Scientist: What surface does this antibody Fv cover?

Colleague: A largely helical face of a Bacillaceae DNA alkylation repair protein. The heavy chain covers a hydrophobic patch beside an aspartate, and the light chain meets a polar loop.

Scientist: The target sequence is: MNSYIQELVNVYSKHTDVEYAEWSKKYLRNQFEFLGIRSPIRRTLTKQFMKEHGLPTESNRKDIILMLWDLPEREYQKAALDILEKEKKNLCAEDMPWLVNLIVSK

The starting binder is: VH: QVQLVQSGAEVKKPGASVKVSCETSGYNSVALFFSWVRQAPGHGLEWMGWIDRLYEKTNYAQKLQGRVTMTTDTSTSTAYMELRSLRSDDTAVYYCARRRPGGRDLAYWGQGTLVTVSS VL: DIQMTQSPSSVSASVGDRVTITCRASQGISSYLAWFQHKPGKAPKLLIYAAINLESGVPSRFSGSGSGTDFTLTISSLQPEDFATYYCQQSYSSRWTFGQGTRLEIK

Co-folded model of the target and the binder:
């Protein structure tokens, strides 16, 4: 298992709020699963995580994003988008097909 | 689109083992979670178990404990289900499945693999 | 394990009929309930997830309702392609279970 993902999951799992997760799920009519991390907290955790662990390498970037996208909880897809935003300049034409496929899946 | 392609039909004798493969592809060929479901002739769907590669866990149906093993390759693009000590009532179509995006429910299914156990 | 009991076991109906299938869980499962359609020779098809949500590409004549222990799948106007067996399935506990199935037959 990729250690970058394991560590991100470990960070997020320590800040879950079951009650907020259930509220978020009901608010969106059960369309998504949630960990229950409020957006300001989630953004701060993700920013700190990227500062401490860096961004994915070119060799593992795609796999890390695809793994986050495969997870049920919505916060992980938001983390994938945060990482992609920071890596915007490092993406190339070869990334466009899989990125497009990912976007249209949700 | 996600596709799951399973290995071909198998005929086994009682007491043997079978290992069915399930390869996933499409928009996201990385799958951290697979479930297996079977249907014996004249019976309903029976959940067999799941494998969760994120948490390094498996869970199996109670009646299959000790006889079933679910694994994935290191890329998590292929899942395997091995059933040991086969009996005639293990004759069934075996399906692998993946979760829908953003959920826990099985939206993507393989084509099924017929396993026939006969003397 | 959580037992899922479907009613009826079979139903005979005509095209255009409204059909209702129920599913009862042996304990509370919140909204962790899915409905599947299964036809011979085909893989099961997800119809409803999280008790109430229609899966993409599934006709709007299908709907789900309920939470807790009692759930319902409704087909508002039966079509020829809807003759199949229908299953509910809980994903609330670590060991998942299917209902025994409801066979929908043409009258």
């Amino acid at each position: 298992m990729n250690s970058y993902i394991q560590e991100l999951v470990n960070v997020y799992s320590k800040h879950t709020d079951v009650e907020y997760a259930e509220w978020s799920k009901k608010y969106l009519r059960n369309q998504f699963e949630f960990l229950g991390i409020r957006s300001p907290i989630r953004r701060t955790l993700t920013k700190q995580f990227m500062k401490e662990h860096g961004l994915p390498t070119e060799s593992n970037r795609k796999d890390i994003i695809l793994m986050l996208w495969d997870l049920p909880e919505r916060e992980y897809q938001k983390a994938a988008l945060d990482i992609l935003e920071k890596e915007k300049k490092n993406l190339c034409a070869e990334d466009m097909p899989w990125l497009v496929n990912l976007i249209v899946s949700k | 689109q996600v596709q799951l392609v399973q290995s071909g039909a198998e005929v086994k004798k009682p007491g043997a083992s079978v290992k069915v493969s399930c390869e996933t592809s499409g928009y996201n060929s990385v799958a951290l979670f697979f479930s297996w479901v079977r249907q014996a002739p004249g019976h309903g769907l029976e959940w067999m178990g799941w494998i969760d590669r994120l948490y390094e866990k498996t869970n199996y149906a109670q009646k299959l404990q000790g006889r079933v093993t679910m694994t994935t390759d290191t890329s998590t693009s292929t899942a395997y289900m091995e059933l040991r000590s086969l009996r005639s009532d293990d004759t069934a179509v075996y399906y692998c499945a993946r979760r829908r995006p953003g959920g826990r429910d099985l939206a993507y299914w393989g084509q099924g693999t017929l396993v026939t156990v006969s003397s | 394990d959580i037992q899922m009991t479907q009613s009826p076991s079979s139903v005979s109906a005509s095209v255009g009929d409204r059909v209702t299938i129920t599913c009862r869980a042996s304990q509370g499962i919140s909204s962790y309930l899915a409905w599947f359609q299964h036809k011979p020779g085909k893989a099961p098809k997800l119809l409803i997830y999280a008790a109430i949500n229609l899966e993409s590409g599934v006709p709007s004549r299908f709907s789900g309702s309920g939470s807790g222990t009692d759930f319902t799948l409704t087909i508002s106007s039966l079509q020829p392609e809807d003759f199949a067996t229908y299953y509910c399935q809980q994903s609330y506990s670590s060991r998942w279970t299917f209902g025994q199935g409801t066979r929908l037959e043409i009258k």

Colleague: All structures and effects on binding here are computed, not measured. Numbering runs sequentially along each chain. Binder residues are marked heavy or light, and the rest are the target's. Each variant is compared with its parent, the best design so far.

Scientist: How do heavy p.Val30Thr and p.Tyr55Phe rate for affinity?

Colleague: Negative, by prediction. The more polar heavy Thr30 keeps Met67 but trades Leu66 for Asp63, while heavy Phe55 still touches Val9. Heavy Arg99 loses its salt bridge and hydrogen bond to Asp70, which may contribute.

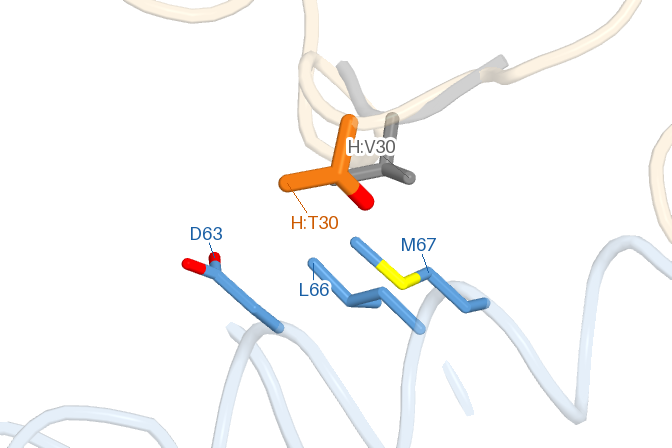
Heavy p.Val30Thr near Asp63, Leu66 and Met67, with the old side chain gray, the new orange and target residues blue. Here and below, any dashes link polar atoms that lie close in one sampled model; the text counts only contacts that most of the models share.

Scientist: Are heavy p.Leu32Ile, p.Leu54Phe and p.Gly103Val with light p.Tyr32Asn positive, negative or null?

Colleague: Strongly negative in the model, with no reliable placement. In the parent, heavy Leu32 and Leu54 both rest against Leu71, so reshaping them may spoil a close fit.

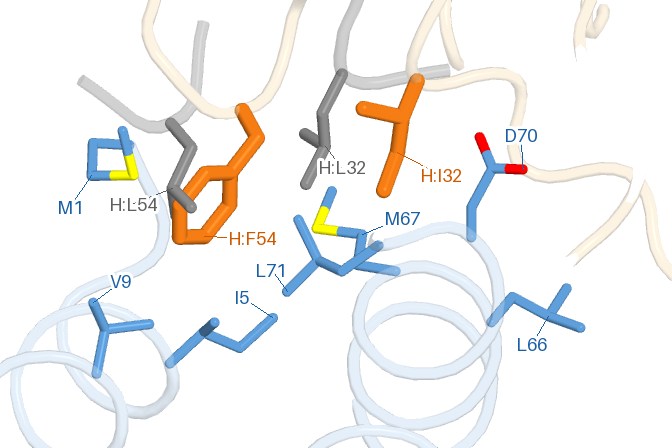
Heavy p.Leu54Phe and p.Leu32Ile near Val9, Met67 and Leu71.

Scientist: Do heavy p.Tyr27Phe and p.Phe33Met reduce binding?

Colleague: Yes, they are predicted to. Heavy Phe27 shifts from Leu102 and Ser105 toward Pro97 and Trp98, and heavy Leu54 leaves Val9. Heavy position 33 only grazes Asp70 either way. Neither mutation can be blamed alone.

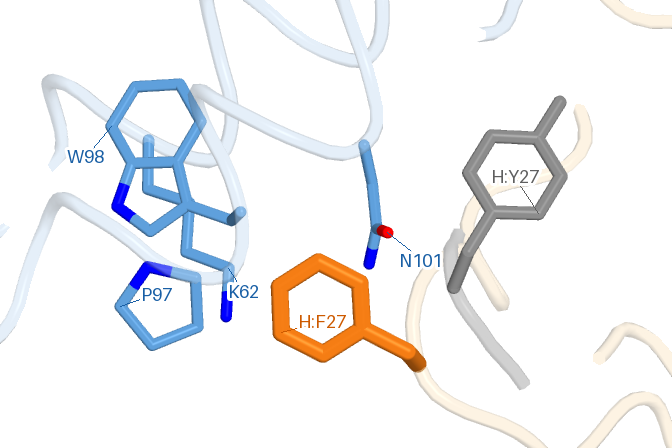
Heavy p.Tyr27Phe near Pro97, Trp98 and Asn101, with the parent laid onto the new pose.

Scientist: Suppose heavy p.Tyr27Asn and p.Asn28Ile are present. Is the binder poorer?

Colleague: Yes, predicted to be far poorer, without a credible pose. In CDR-H1, this removes a ring lying against Leu102 and a side-chain hydrogen bond to the Leu66 backbone. Either loss could matter.

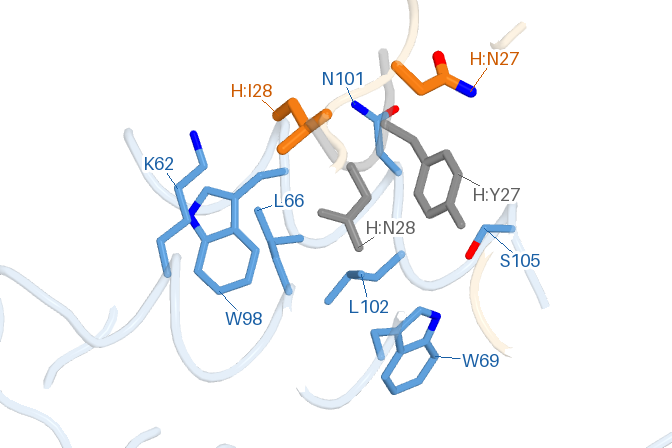
Heavy p.Asn28Ile and p.Tyr27Asn near Leu66, Trp69 and Leu102.

Scientist: Claim: heavy p.Asn28Phe with p.Gly103His beats the parent. Agree or disagree?

Colleague: Agree, predicted binding improves, and this becomes the parent. Heavy Phe28 exchanges that hydrogen bond for packing against Leu66, Trp69, Asn101, Leu102 and Ser105, a partly hydrophobic surface that plausibly suits a ring. In CDR-H3, heavy His103 reaches the target's Phe32, whereas glycine only brushes Pro72. Both may help.

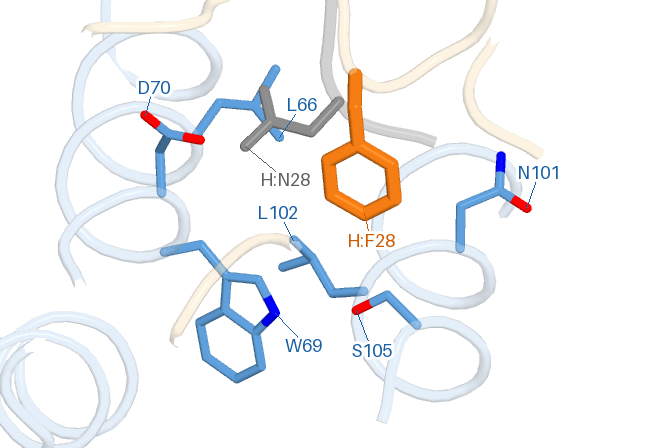
Heavy p.Asn28Phe near Leu66, Trp69, Leu102 and Ser105.

Scientist: Rate heavy p.Tyr27Met and p.Leu32Arg with light p.Tyr49Glu.

Colleague: Strongly negative for predicted affinity, and no dependable pose emerges. Arginine probably fits badly where heavy Leu32 meets Met1, Met67 and Leu71, though the rings touching Asn101 and Gln31 also disappear.

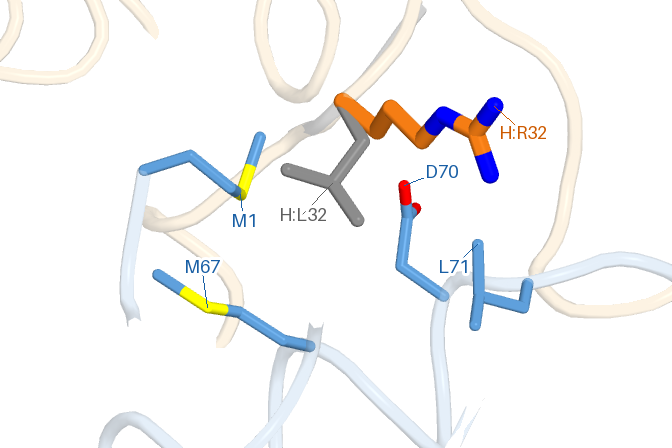
Heavy p.Leu32Arg near Met1, Met67 and Leu71, with the variant laid onto the parent's pose.

Scientist: What is the effect of heavy p.Tyr27Phe and p.Arg104Lys with light p.Tyr32Asp?

Colleague: Positive, as modelled, and all three carry forward. Heavy Phe27, lacking the hydroxyl, adds Leu66, Trp98 and Leu102 to its Asn101 contact. Light Asp32 turns a hydrogen bond with Lys25 into a salt bridge, though it sits near the like-charged Glu33. Heavy Lys104 loses arginine's bridge to Glu33 and lies near Lys25. Heavy Phe27 also appears in an earlier, poorer variant, so context seems important.

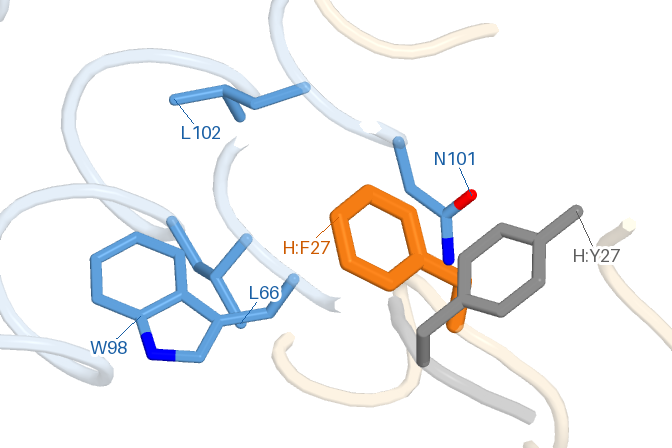
Heavy p.Tyr27Phe near Leu66, Trp98, Asn101 and Leu102.

Scientist: Do heavy p.Val30Lys and light p.Ile52Leu reduce binding?

Colleague: No, computed binding roughly holds, and the parent stays. Heavy Lys30 gains a salt bridge to Asp63, perhaps offset by lost hydrogen bonds from the heavy backbone to Asp70 and Gln6. Light position 52 remains peripheral.

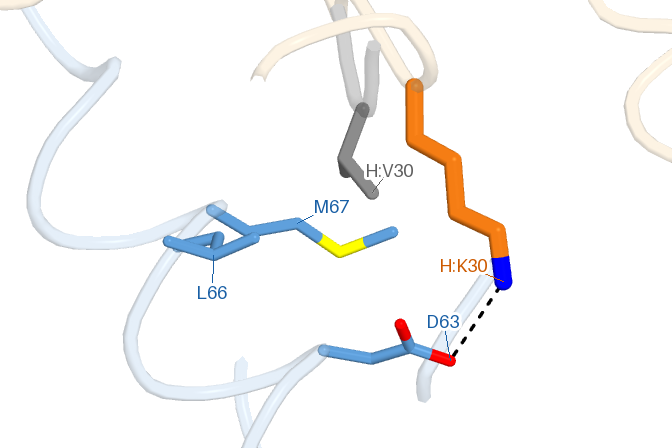
Heavy p.Val30Lys near Asp63, Leu66 and Met67.

Scientist: With heavy p.Arg100Gln and light p.Ile52Leu, would the binder be poorer?

Colleague: Yes, it is expected to be. Heavy position 100 has no stable contact before or after, and light Leu52 only skims Asn30, so the contacts don't explain this.

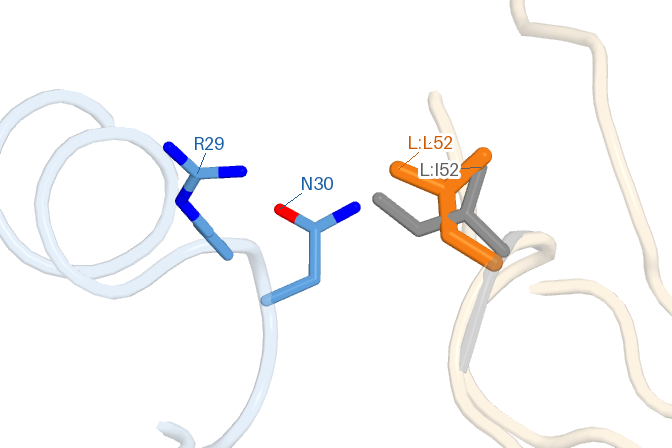
Light p.Ile52Leu near Arg29 and Asn30.

Scientist: Claim: heavy p.Phe27Ser, p.Leu32Lys and p.Phe33Arg with light p.Tyr49Asn improve binding. Agree?

Colleague: Disagree; predicted binding is far worse, and the placement is uncertain. Polar or charged groups replace three rings and a leucine, probably stripping away the packing around Leu66, Met67 and Gln31.

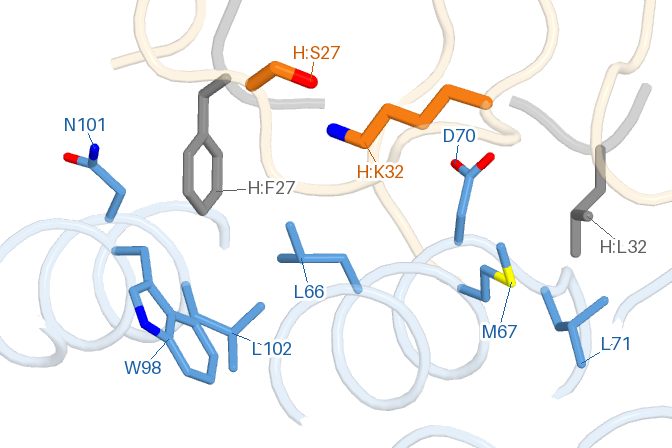
Heavy p.Phe27Ser and p.Leu32Lys near Leu66, Met67, Leu71 and Trp98.

Scientist: Rate heavy p.Leu32Glu and p.Gly102Asn with light p.Ser31Arg and p.Tyr49Phe.

Colleague: Strongly negative by prediction, with no trustworthy pose. The parent's heavy Gly102 hydrogen-bonds backbone to backbone with Trp69 and Asp70, perhaps leaving little room for a side chain. Charge at heavy position 32, or losing the bond from light Ser31 to Asn30, could also hurt.

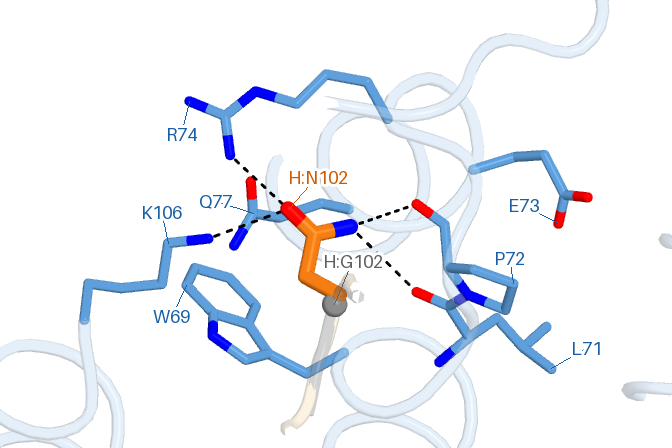
Heavy p.Gly102Asn near Trp69, Leu71 and Pro72.

Scientist: Are heavy p.Phe28Met and p.Leu32Glu with light p.Ala50Asn positive, negative or null?

Colleague: Negative, as computed. Heavy Met28 keeps only Leu66, and heavy Glu32 loses Leu71 and the backbone bond to Asp70. Light Asn50 adds hydrogen bonds to Lys25 and Glu33, apparently too little to compensate.

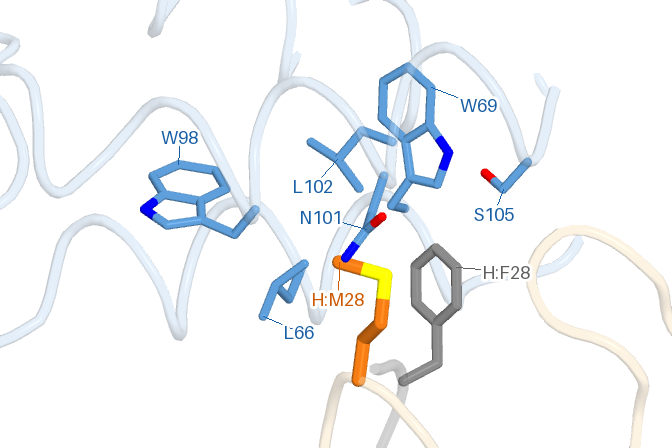
Heavy p.Phe28Met near Leu66, Trp69 and Leu102.

Scientist: Do heavy p.Ala31Glu and p.Leu54Pro with light p.Ala50Ser reduce binding?

Colleague: Yes, sharply in the model, which finds no convincing pose. Heavy Glu31 may repel Asp70, and proline may distort CDR-H2 where the heavy Leu54 backbone bonds to Gln6.

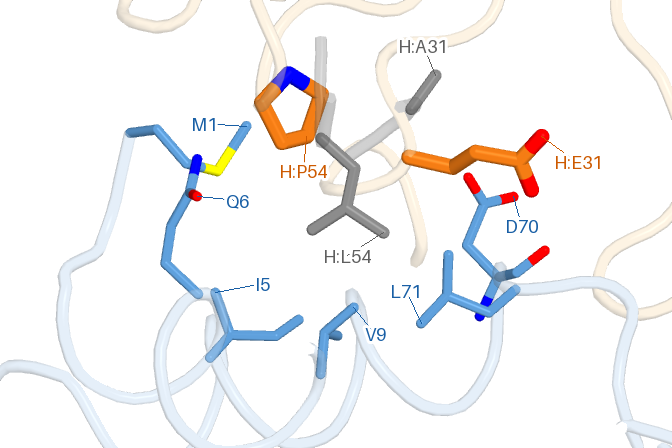
Heavy p.Leu54Pro and p.Ala31Glu near Gln6, Val9 and Asp70, with the variant laid onto the parent's pose.

Scientist: Suppose heavy p.Val30Lys, p.Tyr55Arg and p.Ala107Gly join light p.Ile52Leu. Is the binder poorer?

Colleague: No, it is predicted to be better, and all four are kept. Heavy Lys30 pairs with Asp63, and light Ser30 gains a hydrogen bond to Glu22. Since heavy Lys30 with light Leu52 is about neutral, the other mutations probably contribute. How is unclear: heavy Arg55 loosens the Val9 contact, and heavy Gly107 makes no lasting contact.

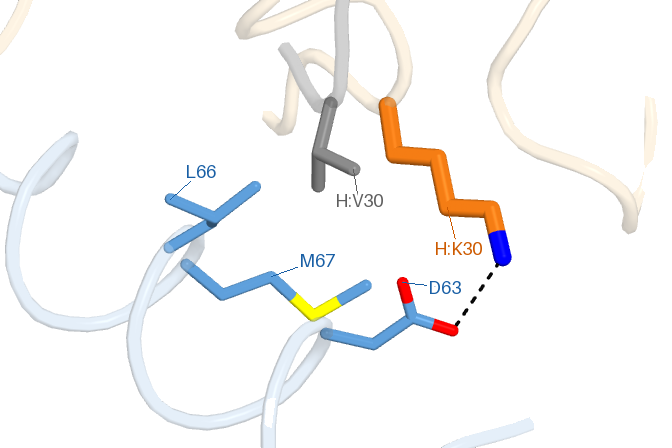
Heavy p.Val30Lys beside Asp63, Leu66 and Met67.

Scientist: Claim: heavy p.Ala31Pro and p.Leu32Val with light p.Asn53Asp beat the parent. Agree?

Colleague: Disagree; modelled binding is worse. The shorter heavy Val32 scarcely reaches Met67 and Leu71, and light Asp53 loses asparagine's hydrogen bonds to the Arg29 and Asn30 backbone, plausibly because aspartate cannot donate them. Heavy position 31 still only brushes Asp70.

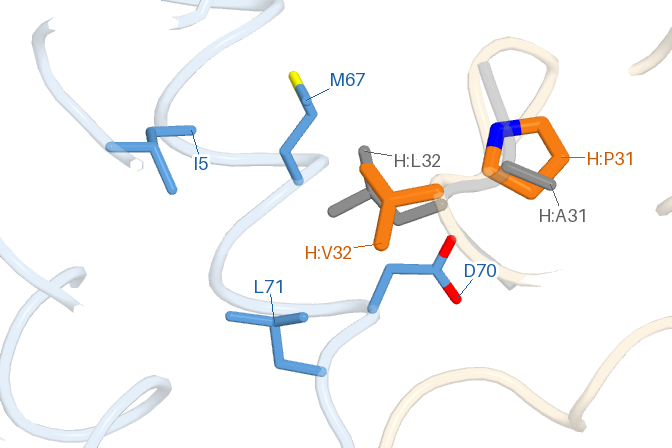
Heavy p.Leu32Val and p.Ala31Pro near Met67, Asp70 and Leu71.

Scientist: Which design is best overall?

Colleague: The one with heavy Phe27, Phe28, Lys30, Arg55, His103, Lys104 and Gly107, plus light Asp32 and Leu52. It is predicted to bind far better than the start, through a confidently modelled interface.

Its sequence is: VH: QVQLVQSGAEVKKPGASVKVSCETSGFFSKALFFSWVRQAPGHGLEWMGWIDRLREKTNYAQKLQGRVTMTTDTSTSTAYMELRSLRSDDTAVYYCARRRPGHKDLGYWGQGTLVTVSS VL: DIQMTQSPSSVSASVGDRVTITCRASQGISSDLAWFQHKPGKAPKLLIYAALNLESGVPSRFSGSGSGTDFTLTISSLQPEDFATYYCQQSYSSRWTFGQGTRLEIK

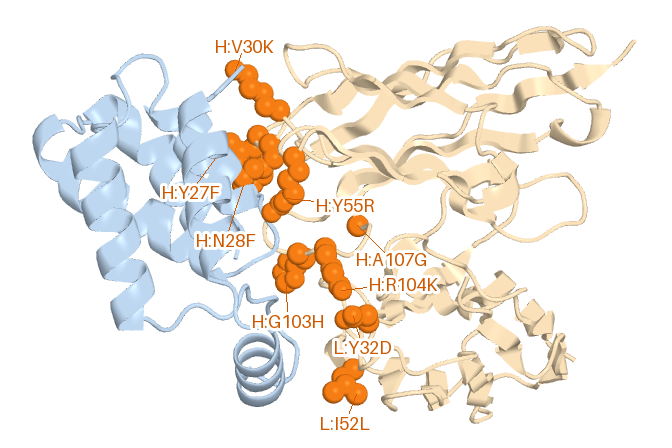
The final complex, with the target pale blue, the binder pale orange and side chains that differ from the start as orange spheres.

Scientist: So what does this target want?

Colleague: The predictions favor aromatic rings at heavy 27 and 28 over Leu66 and Leu102, and leucines at heavy 32 and 54 around Leu71. Heavy Gly102 pairs with the target's backbone. Complementary charges surround this core: heavy Arg98 with Asp70, heavy Lys30 with Asp63, and light Asp32 with Lys25. Light Ser31, Tyr49 and Asn53 hold the polar loop.

They disfavor small polar residues at heavy 27, charged or beta-branched ones at heavy 32, proline at heavy 54 and aspartate at light 53. Every variant combines mutations, so these single-position preferences remain inferences.